# Antibody Fv variants against ribonuclease Z

The target is ribonuclease Z from Bacteroidota.

Target sequence: MKVTTKGHTIIIKDTEGNIVAFLEKINNQYNSFKEHNLILDISHDKSVDVKSITIFSDLAKKHKKEKKSLVLVAQDIDYNKVPASIIVVPTQLEAHDMIEMDEIERDLGF

Starting Fv, numbered sequentially along each chain: VH: QVQLQESGAGLVKPSETLSLTCGVAGGSLRGYLLSWIRQPPGKGLEWIGEIFNLRRTNYNPSLKSRVTISVDTSKSQFSLKLSSVTAADTAVYYCARDDRPSSDTYGLDYWGQGTLVTVSS VL: DIQMTQSPSILSASVGDRVTITCRASQSTDTPKAWYQQKPGKAPTLVIYDDTKLYSGVPSRFSGTESGTEFTLTISSLQPDDFATYYCQQDVLFVVTFGQGTKLEIK

All structures and binding effects described here come from computation, not experiment.

## Round 1

What does VH F52S do to the starting design?

Prediction: It is expected to hurt greatly. In CDR-H2, Phe52 rests against target Lys6, Gly7 and His96. With serine, the complex cannot be modelled reliably, perhaps because so small a side chain leaves that surface uncovered.

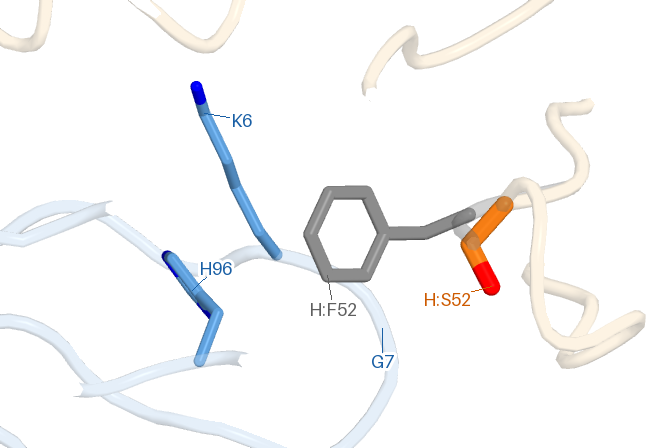
VH F52S laid onto the earlier pose, with the old side chain gray, the new one orange, and target Lys6, Gly7 and His96 blue. In every panel, a dashed line is a polar contact in that particular model; the text counts only contacts that most of the models share.

## Round 2

How does VH R100P + VL D30Y compare with the start?

Prediction: Binding is expected to stay about the same, so neither substitution is kept. VH Arg100 only grazes target Leu93, and proline makes no lasting contact. VL Tyr30 retains the aspartate's contact with target Met1 and its main-chain hydrogen bond to Val3, which needs no particular side chain. Added packing against Val3 brings no evident gain.

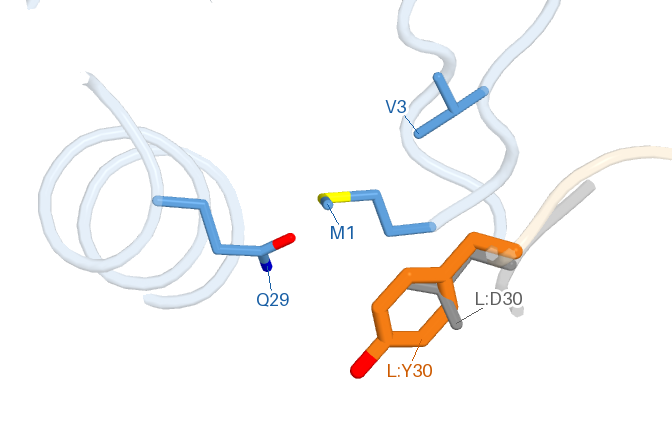
VL D30Y with target Met1, Val3 and Gln29.

## Round 3

What follows from VL D30Q+F94D?

Prediction: The pair is predicted to weaken binding severely, leaving no dependable pose. VL Phe94 ordinarily lies against target Thr5, Gly7, His8, Thr9, Ile10 and His36. Burying a carboxylate there may be costly, although a contribution from D30Q cannot be excluded.

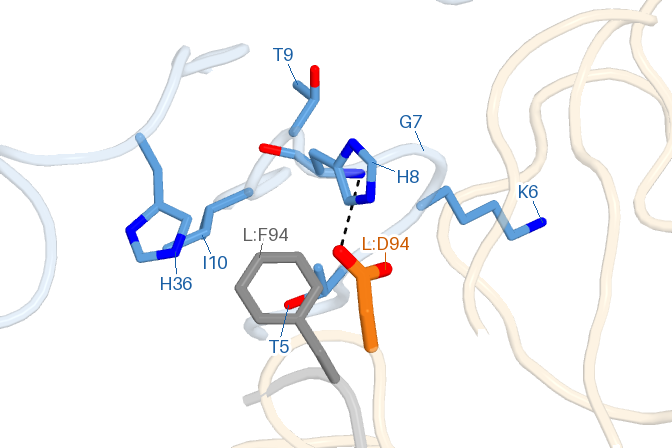
VL F94D with target Thr5 through Ile10 and His36.

## Round 4

What is the effect of VH S103P?

Prediction: The predicted effect is neutral, and serine stays. In CDR-H3, Ser103 brushes target Gln92. Proline sits more firmly against it and hydrogen-bonds to target Lys6 through its backbone, suggesting that the loop accommodates a rigid residue.

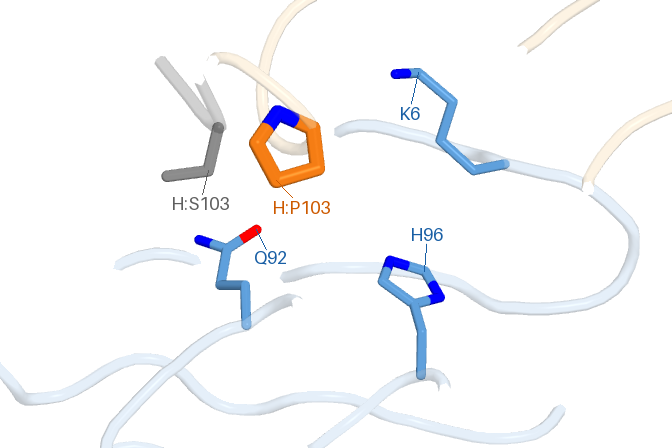
VH S103P with target Lys6, Gln92 and His96.

## Round 5

How does VH N58L fare?

Prediction: The variant is a far poorer predicted binder and cannot be placed with confidence. VH Asn58 hydrogen-bonds to the backbone of target Gly7. Leucine is similar in size but lacks the amide, so losing that bond is a likely cause.

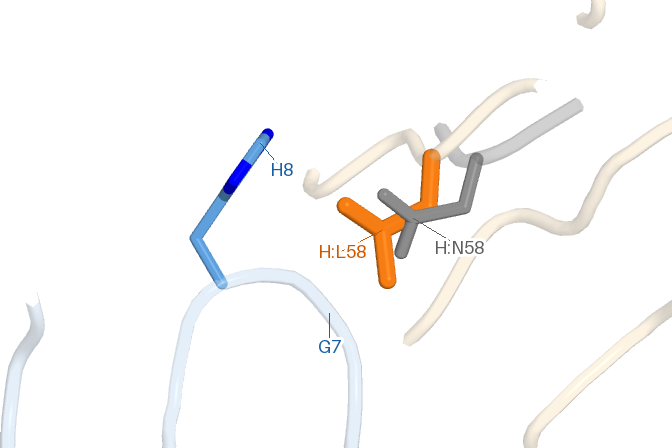
VH N58L with target Gly7 and His8.

## Round 6

What happens with VH F52D?

Prediction: It is predicted to destabilize the complex greatly, and no reliable pose emerges. Aspartate could in principle pair with target Lys6, but apparently cannot replace the ring's packing against Lys6, Gly7 and His96.

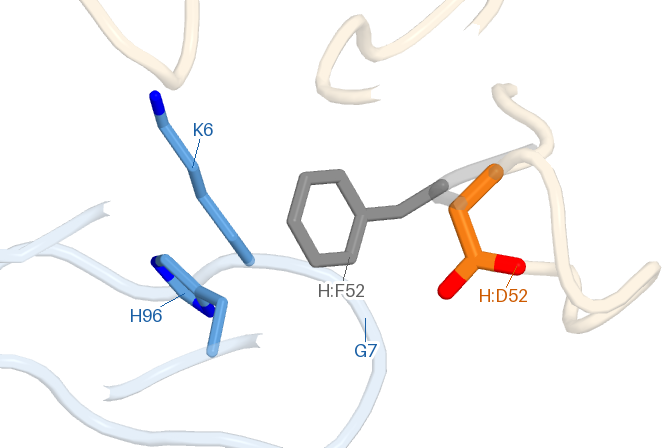
VH F52D laid onto the earlier pose, with target Lys6, Gly7 and His96.

## Round 7

What does VH R56E+G107Q do?

Prediction: The pair is predicted to strengthen binding greatly, and this variant replaces the start as the parent sequence. Like arginine, VH Glu56 lies against target Gly7 and His8, but the salt bridge to target Glu103 gives way to neighboring negative charges. VH position 107 has no lasting target contact before or after. These contacts do not explain the gain, and neither substitution can be credited alone.

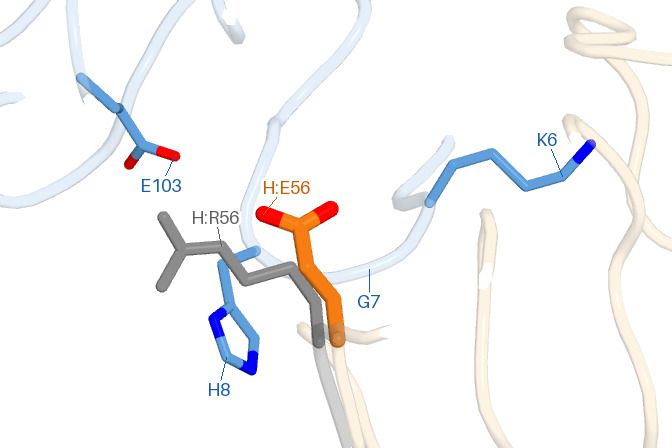
VH R56E with target Lys6, Gly7, His8 and Glu103.

## Round 8

How does VH N53D+S103R compare with the parent sequence?

Prediction: It is a poorer predicted binder. VH Asn53 scarcely reaches target Glu100, whereas aspartate puts a like charge nearby. VH Arg103 preserves serine's backbone hydrogen bond to target Lys6. Repulsion is plausible, but the two effects are not separated.

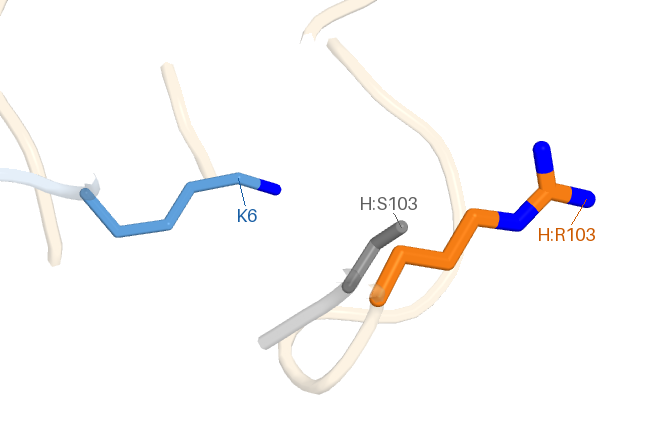
VH S103R with target Lys6.

## Round 9

What follows from VL D91G?

Prediction: Little change in binding is expected, and aspartate stays. Glycine gives up the hydrogen bond from VL Asp91 to target Thr5, which suggests that this bond contributes little overall.

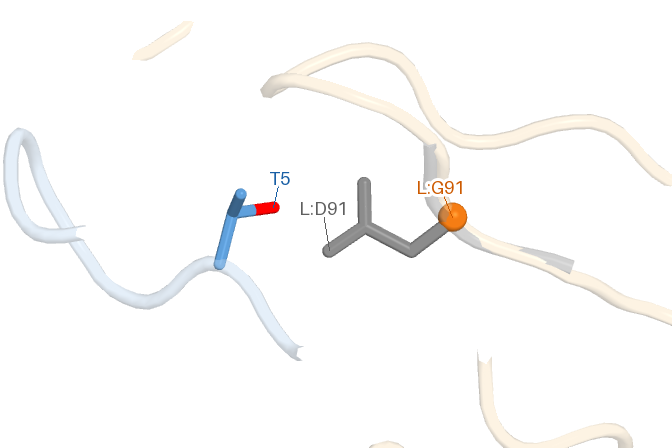
VL D91G with target Thr5.

## Round 10

What is the effect of VH F52M+D104E?

Prediction: The predicted effect is negative. VH Met52 still touches target Lys6 and Gly7 but loses His96. VH Glu104 keeps the salt bridge to target Lys13 but loses aspartate's hydrogen bond to Gln92. Either the missing ring or the longer acid could be responsible.

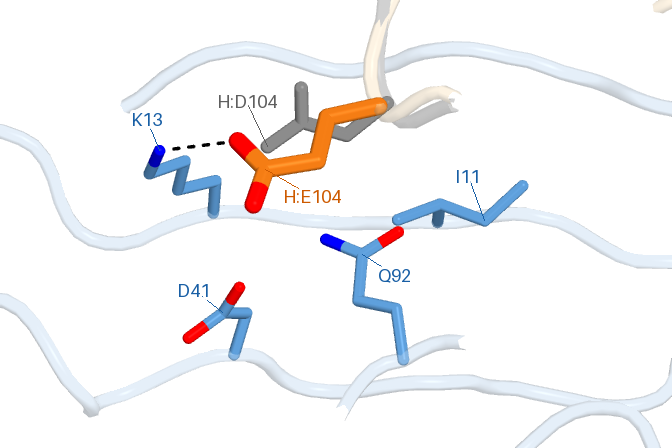
VH D104E with target Ile11, Lys13, Asp41 and Gln92.

## Round 11

How does VH S102Y fare?

Prediction: It is expected to help and joins the parent sequence. VH Ser102 contacts target His96, while tyrosine also reaches Leu93 on the same helix. Covering that nonpolar side chain probably accounts for the gain, though VH Glu56 also acquires a hydrogen bond to the backbone of target His8.

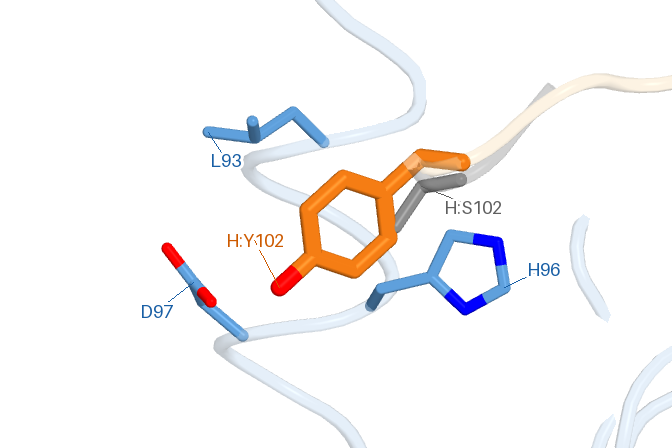
VH S102Y with target Leu93, His96 and Asp97.

## Round 12

What happens with VH S103T + VL F94N?

Prediction: Modelled binding is about level, and the pair is not kept. VH Thr103 retains the backbone bond to target Lys6 and adds one from its hydroxyl. VL Asn94 trades phenylalanine's broad packing for hydrogen bonds to target His36 and the Gly7 backbone, while VL Leu93 settles against target Ile10. These contacts may compensate for the ring.

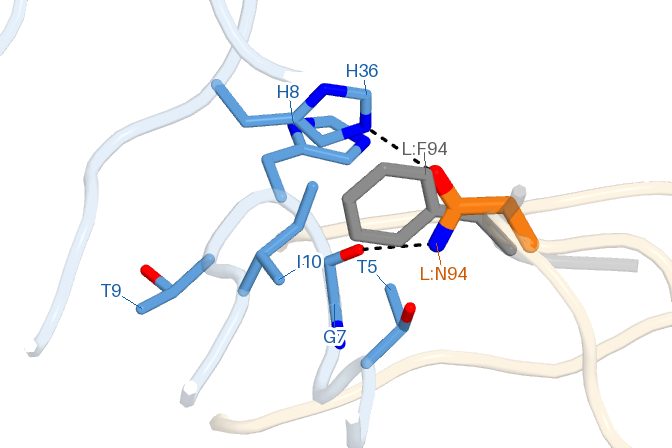
VL F94N with target Thr5, Gly7 through Ile10, and His36.

## Round 13

What does VH E56R + VL P32S do?

Prediction: The predicted effect is neutral, so the parent sequence stands. VH Arg56 stays against target Gly7 and His8 and forms salt bridges to Glu103 and Asp107. VL Ser32 only skims target Lys2, where proline packs. The effects may cancel, or the charge at VH position 56 may matter little, which would point to G107Q in round 7.

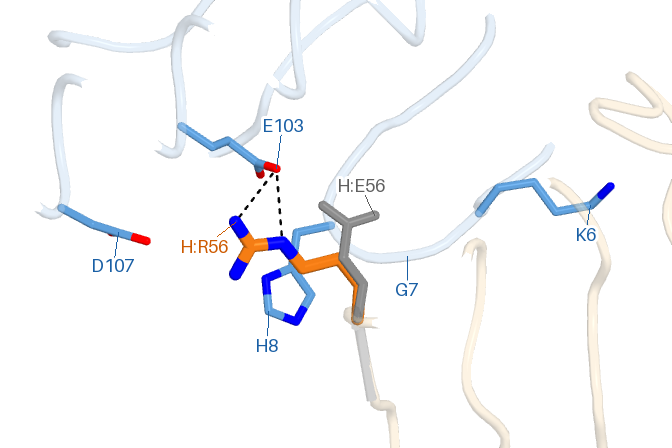
VH E56R with target Lys6, Gly7, His8, Glu103 and Asp107.

## Round 14

How does VL D91H compare with the parent sequence?

Prediction: It is a comparable predicted binder and is not adopted. VL His91 replaces the hydrogen bond to target Thr5 with packing against Thr4 and Thr5. Since aspartate, glycine and histidine fare alike, this position appears permissive.

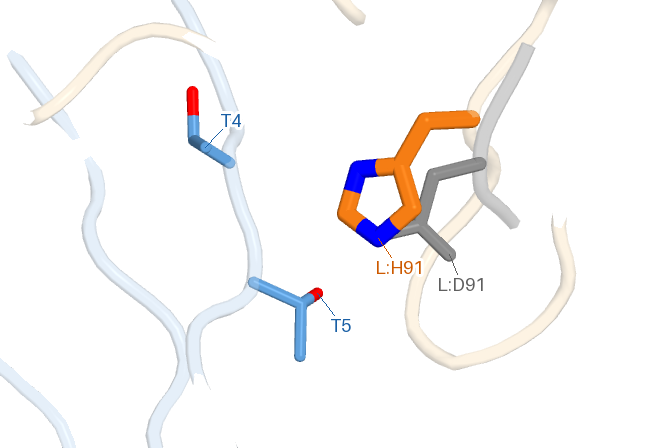
VL D91H with target Thr4 and Thr5.

## Round 15

What follows from VH F52R + VL T31V?

Prediction: The pair is expected to hurt badly and yields no trustworthy pose. Arginine would replace the ring beside target Lys6 with a like charge, whereas VL Thr31 has only glancing contact with target Lys2 and Val3. Earlier rounds make F52R the likelier cause, though it is not isolated.

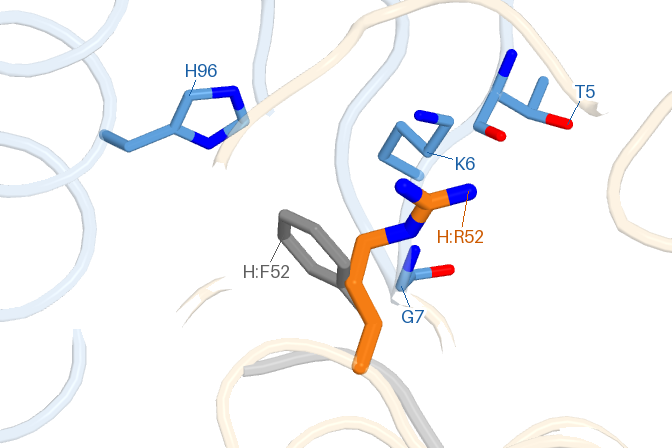
VH F52R laid onto the earlier pose, with target Thr5, Lys6, Gly7 and His96.

## Round 16

What is the effect of VH F52E+T105Y?

Prediction: It is predicted to weaken binding sharply. VH Glu52 gains a salt bridge to target Lys6 and a hydrogen bond to the Gly7 backbone, but loses His96. VH Tyr105 forfeits threonine's backbone bond to target Lys6. The new polar contacts apparently cannot offset one or both losses.

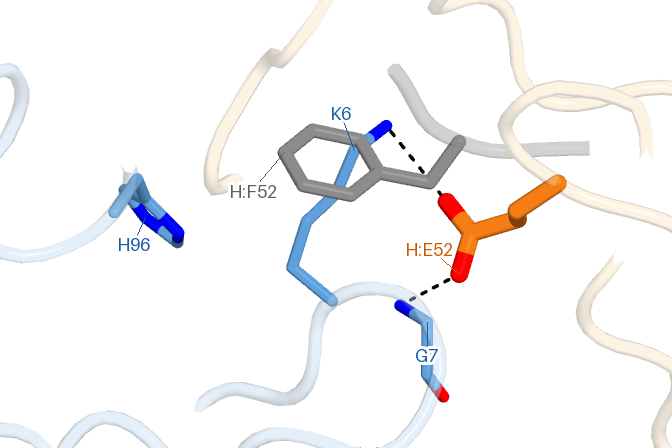
VH F52E with target Lys6, Gly7 and His96.

## Round 17

How does VH D98E fare?

Prediction: It is predicted to stabilize the complex and enters the parent sequence. Both acids form a salt bridge with target Lys6, so that contact alone does not explain the gain. Glutamate's extra reach may let CDR-H3 settle differently: VH Tyr102 now packs against target Gln92 and VH Asp104 against target Lys13, although some backbone hydrogen bonds disappear.

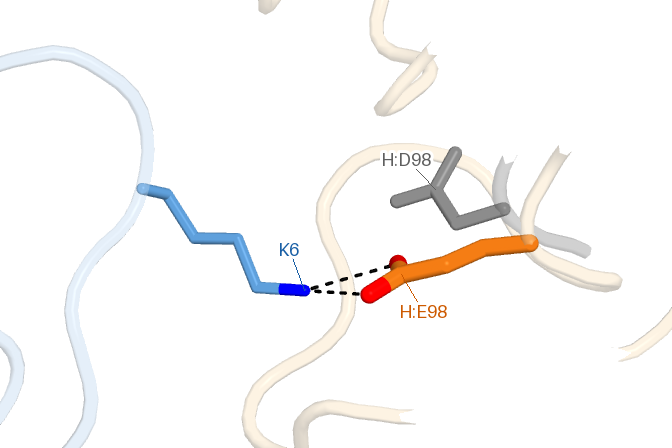
VH D98E with target Lys6.

## Round 18

What happens with VH Y102S + VL F94M?

Prediction: The predicted effect is negative, and the pair is dropped. VH Ser102 keeps target His96 but loses Gln92 and Leu93. VL Met94 keeps target Thr5, His8 and His36 but loses Gly7 and Ile10. Round 11 suggests that removing tyrosine contributes, while methionine's share is unknown.

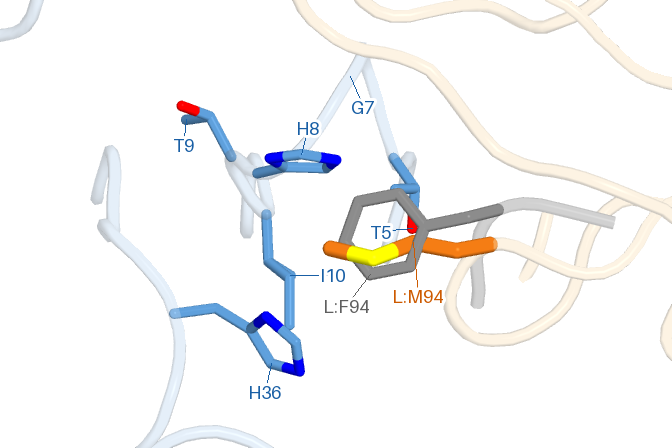
VL F94M with target Thr5, Gly7 through Ile10, and His36.

## What this target wants from a binder

The best variant carries VH R56E+D98E+S102Y+G107Q with an unchanged VL. It is a far better predicted binder than the start, with a confidently modelled interface.

Final sequence: VH: QVQLQESGAGLVKPSETLSLTCGVAGGSLRGYLLSWIRQPPGKGLEWIGEIFNLRETNYNPSLKSRVTISVDTSKSQFSLKLSSVTAADTAVYYCAREDRPYSDTYQLDYWGQGTLVTVSS VL: DIQMTQSPSILSASVGDRVTITCRASQSTDTPKAWYQQKPGKAPTLVIYDDTKLYSGVPSRFSGTESGTEFTLTISSLQPDDFATYYCQQDVLFVVTFGQGTKLEIK

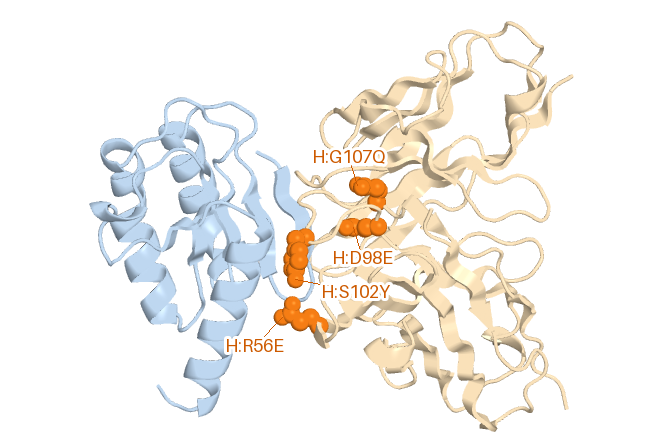
The final complex, with the target pale blue, the binder pale orange, and side chains that differ from the start as orange spheres.

The predictions favor a binder that surrounds target Lys6, Gly7 and His8 and covers the nearby helix. In VH, this means an aromatic Phe52 spanning target Lys6, Gly7 and His96, the Asn58 amide bonded to the target's Gly7 backbone, a long acidic Glu98 paired with target Lys6, and a broad Tyr102 against target Gln92, Leu93 and His96. VH Glu56 and Gln107 are favored together, for unclear reasons. VH Asp104 pairs with target Lys13 and the VH Thr105 backbone bonds to target Lys6, though neither is tested alone.

VL appears more forgiving. Its position 91 accepts varied side chains, and its position 94 is served by phenylalanine packing or, alongside VH S103T, by asparagine hydrogen bonds.

The predictions argue against small or charged residues at VH position 52 and leucine at VH position 58. Paired substitutions also cast doubt on aspartate at VH position 53 or VL position 94. Added salt bridges and hydrogen bonds do not by themselves ensure stronger predicted binding.